# Nanobody mutations against a bacterial DUF1858 protein

The target is a bacterial DUF1858 domain-containing protein.

Target sequence: MQEPGETQPETSGTNKVNITKEMTTGEVTEKYPATREVFSKHFGKSCFDCPAFGTEDVNLACMMHNTDVEMFVSELIEAAQKELDSKAS

Starting nanobody, numbered sequentially along the chain: QVQLQESGGGLVQPGGSLRLSCAASGSISKFNLMGWYRQDPGKGRELVALINIYGYTRYAGSVKGRFTISRDNAKNTVYLEMSSLKPEDTAVYYCNAVQRIRPGSYQEFWGQGTQVTVSS

The predicted pose of the binder on its target:
């Protein structure tokens, strides 16, 4: 039984989220399932039905959906980190 | 080297229709994304419609149901079919094309614009 030892770790090396605009939308959603809600929020739920979903990079997807990529990546990271935090024991 | 040339603009009465065309030259590669933007004097360009290489489309809410974007990949051309035109659609319409340089990195190209005026 182990307590989390860090009260405020800023840059822990464990369970670090890695999301960049060069990653494909498939890589992001497969690695971090909680990010699907961010895609749904900004791109609409039907984006998952497009054959191109999963194969295009996040940057191009943002261009297609008229979405600011820096903001979008920040939201992806936040959702992924929240999911990882909720699974830690 | 890539040049985009719009055509089809003009003056039309409210409720009328226009078809804009944009032909791309100077590239043998297809564009990942093509689209139309519009701009009033003194304002920024706003998105009207986008179409990706697979034919999937996006529209601004103000034009959805009235405008249709399409592309002819063999001719390297994008079209905007505009119907039920309103005075609010009056603007300069710009063609835009996006081409991948490398993963996550793209180059944008813009046309010179074509004027659409909706007036009684």
């Amino acid at each position: 039984m182990q307590e989390p030892g860090e009260t405020q770790p800023e840059t822990s090396g464990t369970n670090k989220v890695n999301i960049t605009k060069e990653m494909t939308t498939g890589e992001v959603t497969e690695k971090y399932p909680a990010t699907r809600e961010v895609f749904s929020k900004h791109f609409g739920k039907s984006c998952f039905d497009c054959p191109a979903f999963g194969t295009e990079d996040v940057n191009l997807a943002c261009m297609m959906h008229n979405t600011d990529v820096e903001m979008f990546v920040s939201e992806l990271i936040e959702a992924a980190q929240k999911e990882l935090d909720s699974k830690a024991s | 080297q890539v040049q985009l040339q719009e055509s089809g603009g003009g003056l039309v009465q409210p409720g009328g229709s226009l078809r804009l065309s944009c032909a791309a030259s100077g590239s043998i590669s297809k564009f990942n994304l093509m689209g139309w933007y519009r701009q009033d004097p003194g304002k920024g360009r706003e998105l009207v419609a986008l179409i990706n290489i697979y034919g999937y489309t996006r529209y601004a809410g103000s034009v959805k149901g009235r405008f249709t974007i399409s592309r002819d990949n063999a001719k390297n051309t994008v079209y905007l079919e505009m119907s039920s035109l309103k005075p609010e659609d009056t603007a300069v319409y710009y063609c835009n094309a996006v081409q991948r340089i490398r993963p996550g990195s793209y180059q944008e190209f813009w046309g010179q614009g074509t004027q659409v005026t909706v007036s009684s």

All structures and changes in binding described here come from computation, and none has been measured.

## Trial 1: Y106W

Does Y106W weaken or strengthen the binder's grip on the target?

Prediction: It weakens it. Y106, in the binder's CDR3 loop, hydrogen-bonds to target D57 and rests against D57, N59, L60 and M63. With tryptophan, the binder cannot be placed reliably. The larger ring may fit poorly, and it lacks tyrosine's hydroxyl. The starting design remains the best so far.

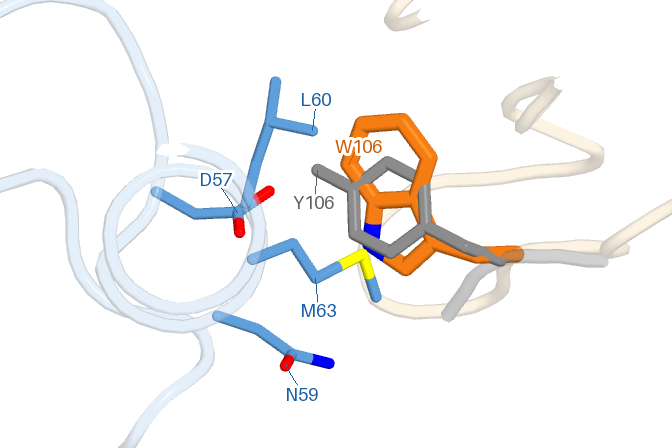
Y106W overlaid on the earlier pose, with the old side chain gray, the new one orange and target D57, N59, L60 and M63 blue. Here and below, any dashes link polar atoms that lie close in one sampled model; the discussion ignores those that don't recur across predictions.

## Trial 2: Y56F

Imagine a binder that differs from the best design so far only by Y56F. How does its affinity compare?

Prediction: It is roughly unchanged. At this CDR2 position, both rings lie against target C50 and P51, suggesting that this contact does not need the hydroxyl. The mutation is not kept.

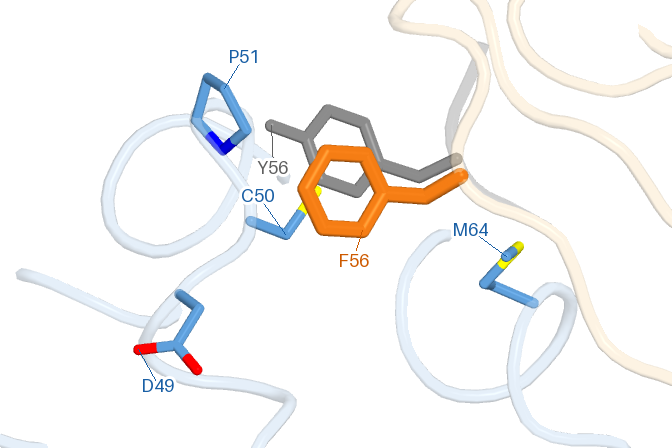
Y56F beside target D49, C50, P51 and M64.

## Trial 3: Y56Q+Y106R

Would you expect Y56Q+Y106R to loosen the binder's hold?

Prediction: Yes, it loosens. Binder Y56 ordinarily meets target C50 and P51, while Y106 covers target D57, N59, L60 and M63. The variant has no dependable pose. Replacing both rings with flexible, polar side chains probably sacrifices packing, but their effects cannot be separated. Both tyrosines stay.

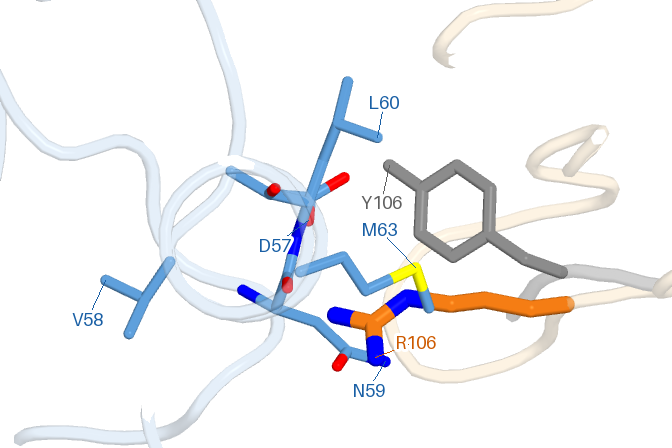
Y106R overlaid on the earlier pose, with target D57, V58, N59, L60 and M63.

## Trial 4: T57N

Is the binder's grip stronger or weaker with T57N?

Prediction: Neither, it is essentially unchanged. Threonine and asparagine alike only graze target M64 from this CDR2 position, so there seems to be little contact to gain or lose. The binder keeps T57.

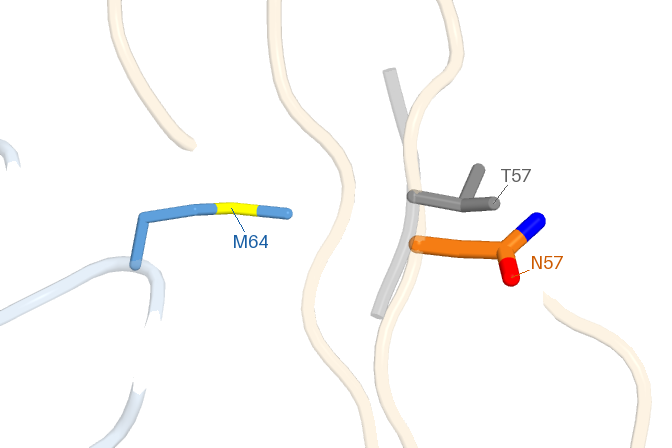
T57N beside target M64.

## Trial 5: L50V+E108Q

Suppose the best design so far acquires L50V+E108Q. What happens to its affinity?

Prediction: It rises. In CDR2, the shorter valine keeps leucine's hydrophobic contact with target M64. E108Q removes a negative charge from CDR3, where neither the old nor the new side chain touches the target consistently. These contacts do not explain the gain, and neither mutation can be credited alone. Both are carried forward.

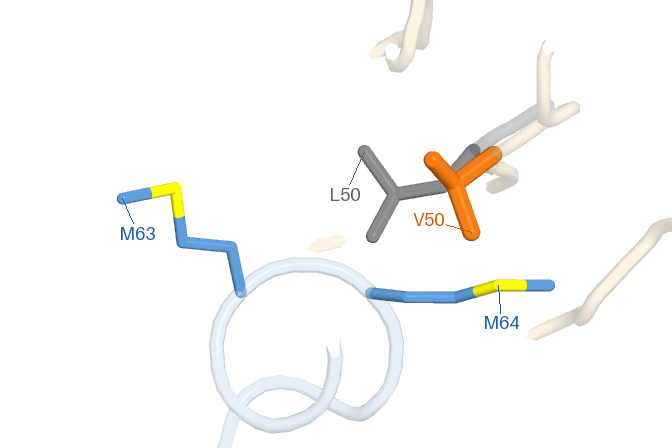
L50V beside target M63 and M64.

## Trial 6: V50F+Y106R

Would V50F+Y106R loosen the hold on the target?

Prediction: Yes, greatly. Before the change, binder V50 sits against target M64, and binder Y106 hydrogen-bonds to target D57 while covering nearby residues. Afterwards, no reliable pose emerges. Phenylalanine may crowd the methionine, and arginine may be a poor substitute for a flat ring, though neither is tested alone. Both are discarded.

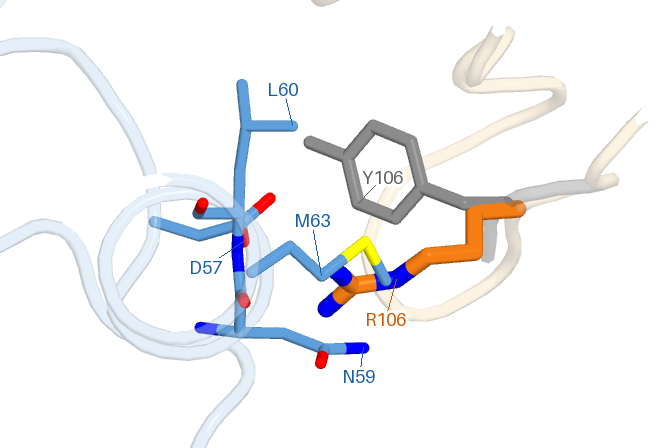
Y106R superimposed on the earlier pose, with target D57, N59, L60 and M63.

## Trial 7: Y56G+R58Y

Does Y56G+R58Y strengthen or weaken the grip?

Prediction: Neither, it stays about the same. In CDR2, glycine gives up the ring's contacts with target C50 and P51 and only brushes M64. The new Y58 keeps arginine's contacts with target M64 and H65 and also reaches N66. Elsewhere, binder V98 loses its packing against target M63.

Gains may offset losses, or the ring at binder position 56 may simply contribute little. The pair is not adopted.

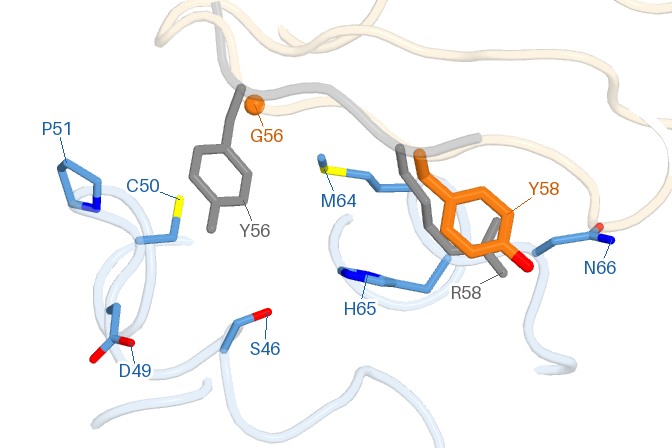
Y56G+R58Y with target S46, D49, C50, P51, M64, H65 and N66.

## Trial 8: G104H

Imagine changing the best design so far only by G104H. How does the affinity compare?

Prediction: It is lower. In this comparison, G104 of CDR3 lightly touches target E22, D57 and N59, while the histidine variant's placement is uncertain. Glycine takes little room and permits backbone shapes that other residues resist, and either property could matter here. G104 stays.

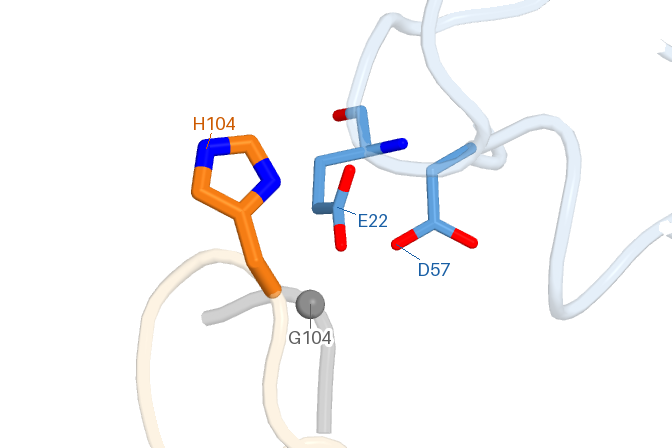
G104H beside target E22 and D57.

## Trial 9: R58N

Would you expect R58N to loosen the binder's hold?

Prediction: No, it tightens it. Arginine lies along target M64 and H65, whereas asparagine forms a hydrogen bond to the backbone of M64. A short polar side chain appears well placed to reach that backbone, and it has less flexibility to lose on binding than arginine does. R58N joins L50V+E108Q in the best design so far.

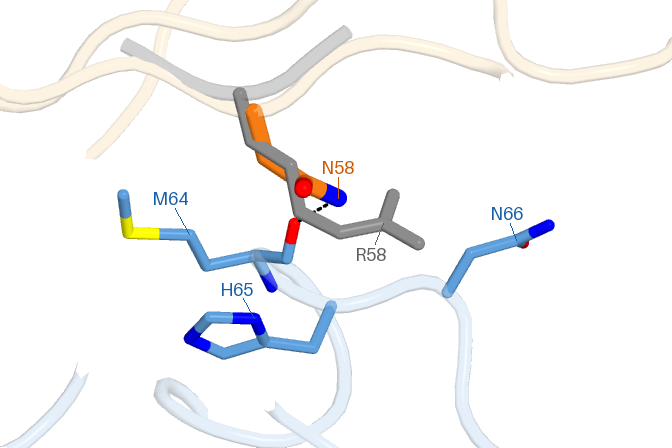
R58N beside target M64, H65 and N66.

## Trial 10: N52K

Does N52K weaken or strengthen the grip on the target?

Prediction: It weakens it sharply. N52, in CDR2, nestles against target M64, and the lysine variant yields no trustworthy pose. A longer, charged side chain may be hard to accommodate beside the nonpolar methionine, especially if it must shed water to fit. The binder keeps N52.

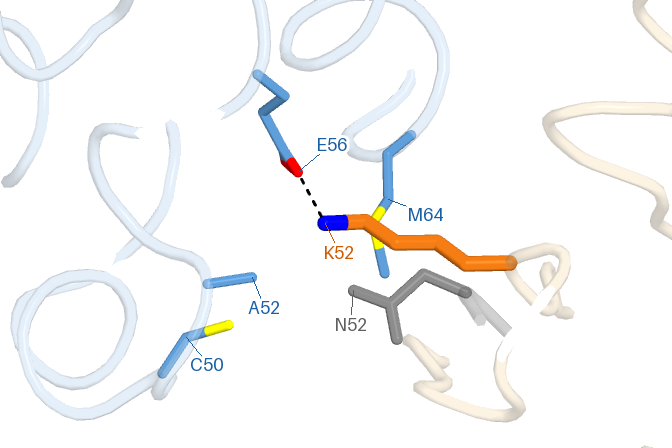
N52K with target C50, A52, E56 and M64.

## Trial 11: Y54L+N58S

How does a version carrying Y54L+N58S compare in affinity with the best design so far?

Prediction: Its affinity is lower. Y54, in CDR2, spans target P51 and A52, but leucine reaches only A52. Serine preserves the hydrogen bond to the target M64 backbone and adds packing there. Binder N52 also gains a hydrogen bond to target E56, and binder Y56 gains contact with target A52.

Losing the ring against proline could outweigh these additions, although neither mutation is isolated. Both are dropped.

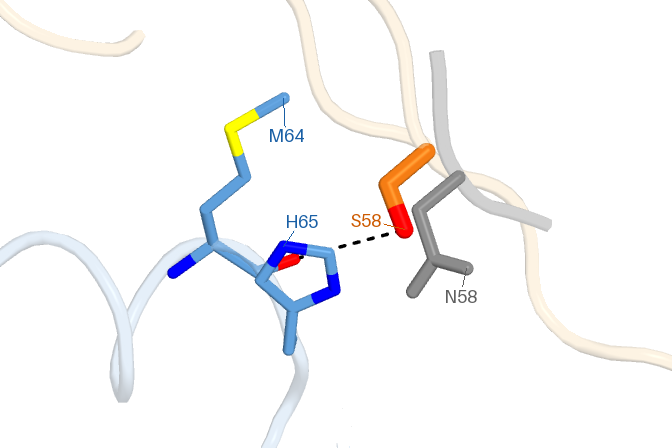
N58S beside target M64 and H65.

## Trial 12: N58T

Is N58T likely to loosen the hold?

Prediction: No, the hold is about the same. Like asparagine, threonine hydrogen-bonds to the backbone of target M64, and its extra packing against that residue brings no clear benefit. Either small polar side chain seems able to do the job. N58 stays in the binder.

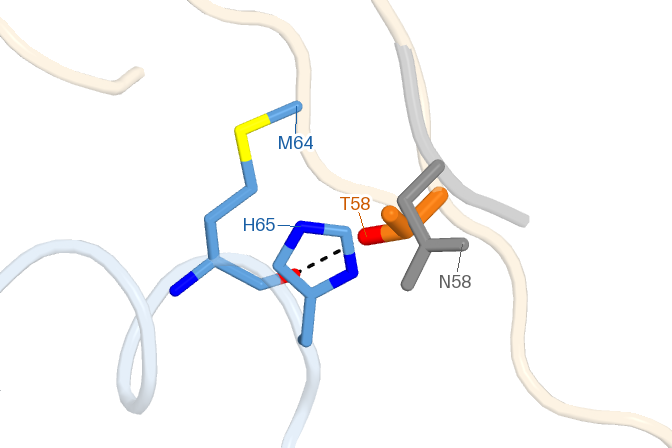
N58T beside target M64 and H65.

## Trial 13: G104Y

Does G104Y make the grip stronger or weaker?

Prediction: Much weaker. In the best design so far, the G104 backbone hydrogen-bonds to target D57 and N59. Tyrosine loses those bonds and leans against target E22, while binder N58 loses its bond to the target M64 backbone. A loss in another loop suggests that the bulky ring shifts how the binder sits. The mutation is rejected.

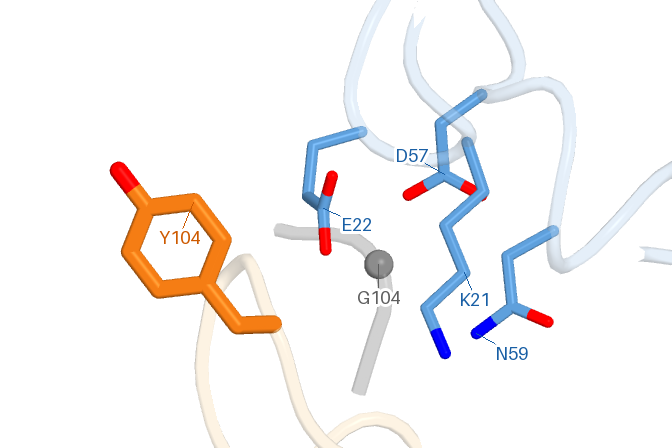
G104Y with target K21, E22, D57 and N59.

## Trial 14: Y54F

Picture the best design so far with Y54F as its only change. How does its affinity compare?

Prediction: It is comparable. Phenylalanine covers target P51 and A52 just as tyrosine does. Aromatic faces often sit well against proline, so the ring probably matters more than its hydroxyl. The binder retains Y54.

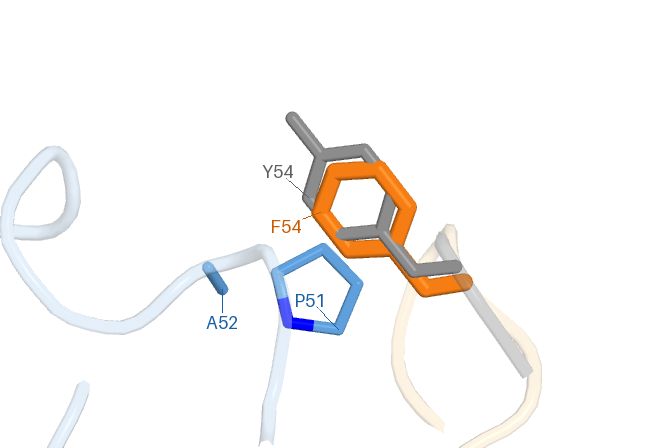
Y54F beside target P51 and A52.

## Trial 15: G104R

Would you expect G104R to loosen the hold on the target?

Prediction: Yes, it loosens. Glycine's backbone hydrogen bonds to target D57 and N59 give way to contact between arginine and target E22. Binder Y106 also loses its contact with target M63. Even near acidic residues, a positive charge apparently cannot make up for disturbing the loop's close fit. G104 stays.

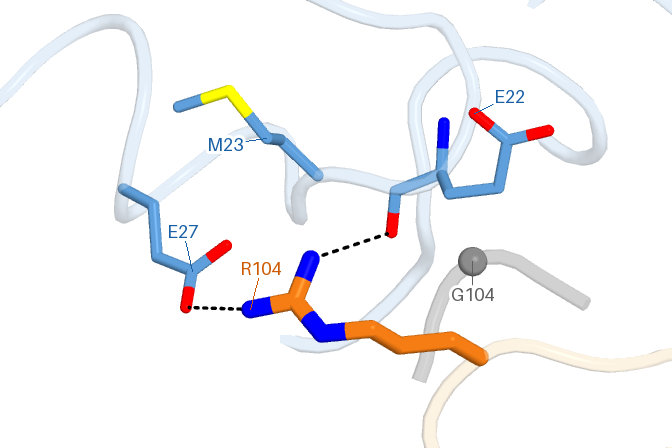
G104R with the old binder overlaid on the new pose, beside target E22, M23 and E27.

## Trial 16: N32D+N58G

Does N32D+N58G weaken or strengthen the binder's grip?

Prediction: It weakens it greatly. Position 32, in CDR1, still touches target L60, but aspartate puts a negative charge beside that hydrophobic side chain. At binder position 58, glycine loses the hydrogen bond to the target M64 backbone and scarcely reaches the residue. Either change or both could be responsible, and neither is kept.

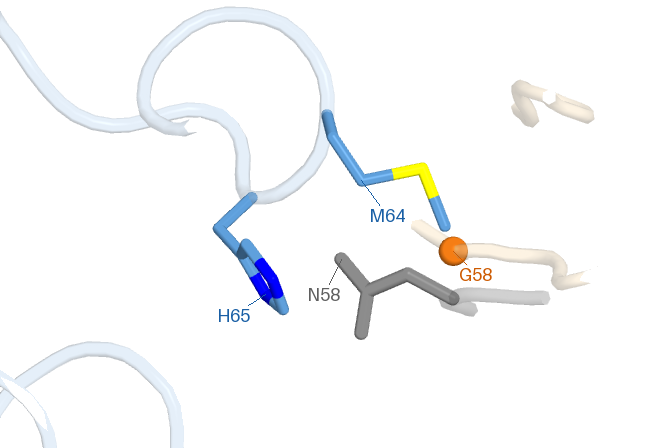
N58G beside target M64 and H65.

## Trial 17: V98P

Imagine a binder that differs from the best design so far only by V98P. What happens to its affinity?

Prediction: It is higher. Valine, in CDR3, only skims target L60 and M63, whereas proline settles against M63. Closer nonpolar packing may explain the gain, and proline's restricted backbone may also steady the loop. V98P is carried forward.

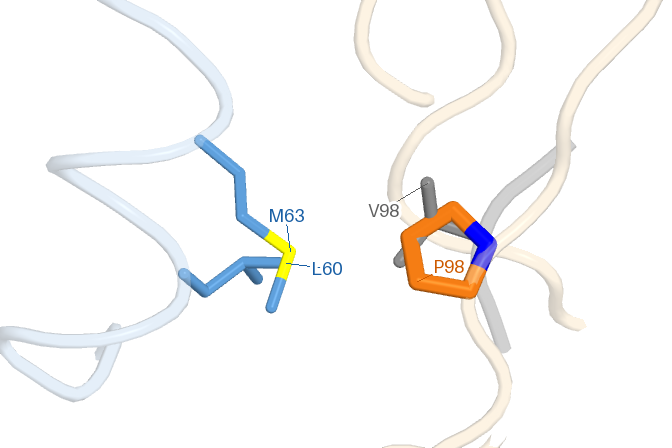
V98P beside target L60 and M63.

## Trial 18: Y54F

With P98 now in the binder, would Y54F loosen its hold?

Prediction: No, the hold is essentially unchanged. Both rings again rest against target P51 and A52, supporting the inference that the hydroxyl is dispensable here. Y54F is not adopted.

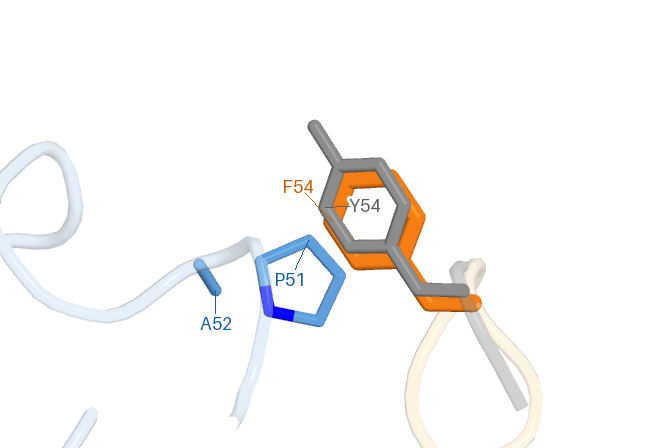
Y54F with target P51 and A52.

## The resulting design

The best design overall carries L50V+R58N+V98P+E108Q. It is predicted to bind far better than the starting nanobody, and its interface is modelled with confidence.

Final sequence: QVQLQESGGGLVQPGGSLRLSCAASGSISKFNLMGWYRQDPGKGRELVAVINIYGYTNYAGSVKGRFTISRDNAKNTVYLEMSSLKPEDTAVYYCNAPQRIRPGSYQQFWGQGTQVTVSS

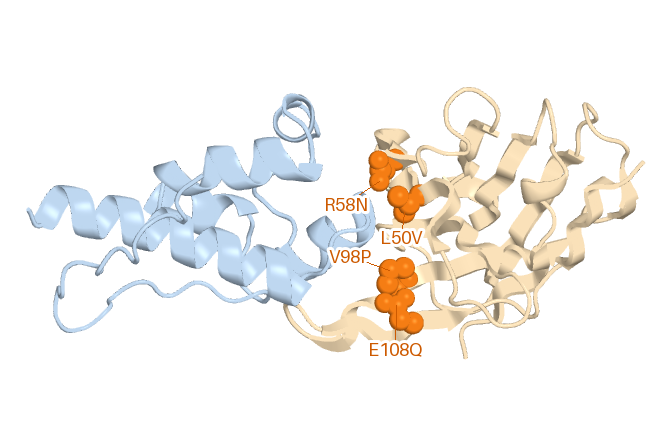
The whole final complex, with the target pale blue, the binder pale orange and the side chains that differ from the start as orange spheres.

## What this target wants from a binder

The predictions favor close packing around the target's hydrophobic L60, M63 and M64. In the final model, binder L33 lies across this patch, while binder N32 meets L60, P98 meets M63 and V50 meets M64. Proline at 98 improves predicted binding as a single mutation, whereas the contribution of L50V cannot be separated from that of E108Q. Framework residue L47 adds contact with target N66.

In CDR3, the predictions favor glycine at 104, whose backbone hydrogen-bonds to target D57 and N59, and tyrosine at 106, which combines a hydrogen bond to target D57 with broad packing.

In CDR2, they favor a short polar side chain at 58, asparagine or threonine, that can bond to the target M64 backbone. An aromatic ring at 54, tyrosine or phenylalanine, suits target P51 and A52. Binder positions 56 and 57 appear more tolerant, although Y56 in the final model hydrogen-bonds to target S46 and touches C50 and M64.

The predictions argue against bulky residues at binder position 104, tryptophan at 106 and lysine at 52. They also disfavor Y56Q+Y106R, V50F+Y106R, Y54L+N58S and N32D+N58G, with the caution that these mutations are judged only as pairs.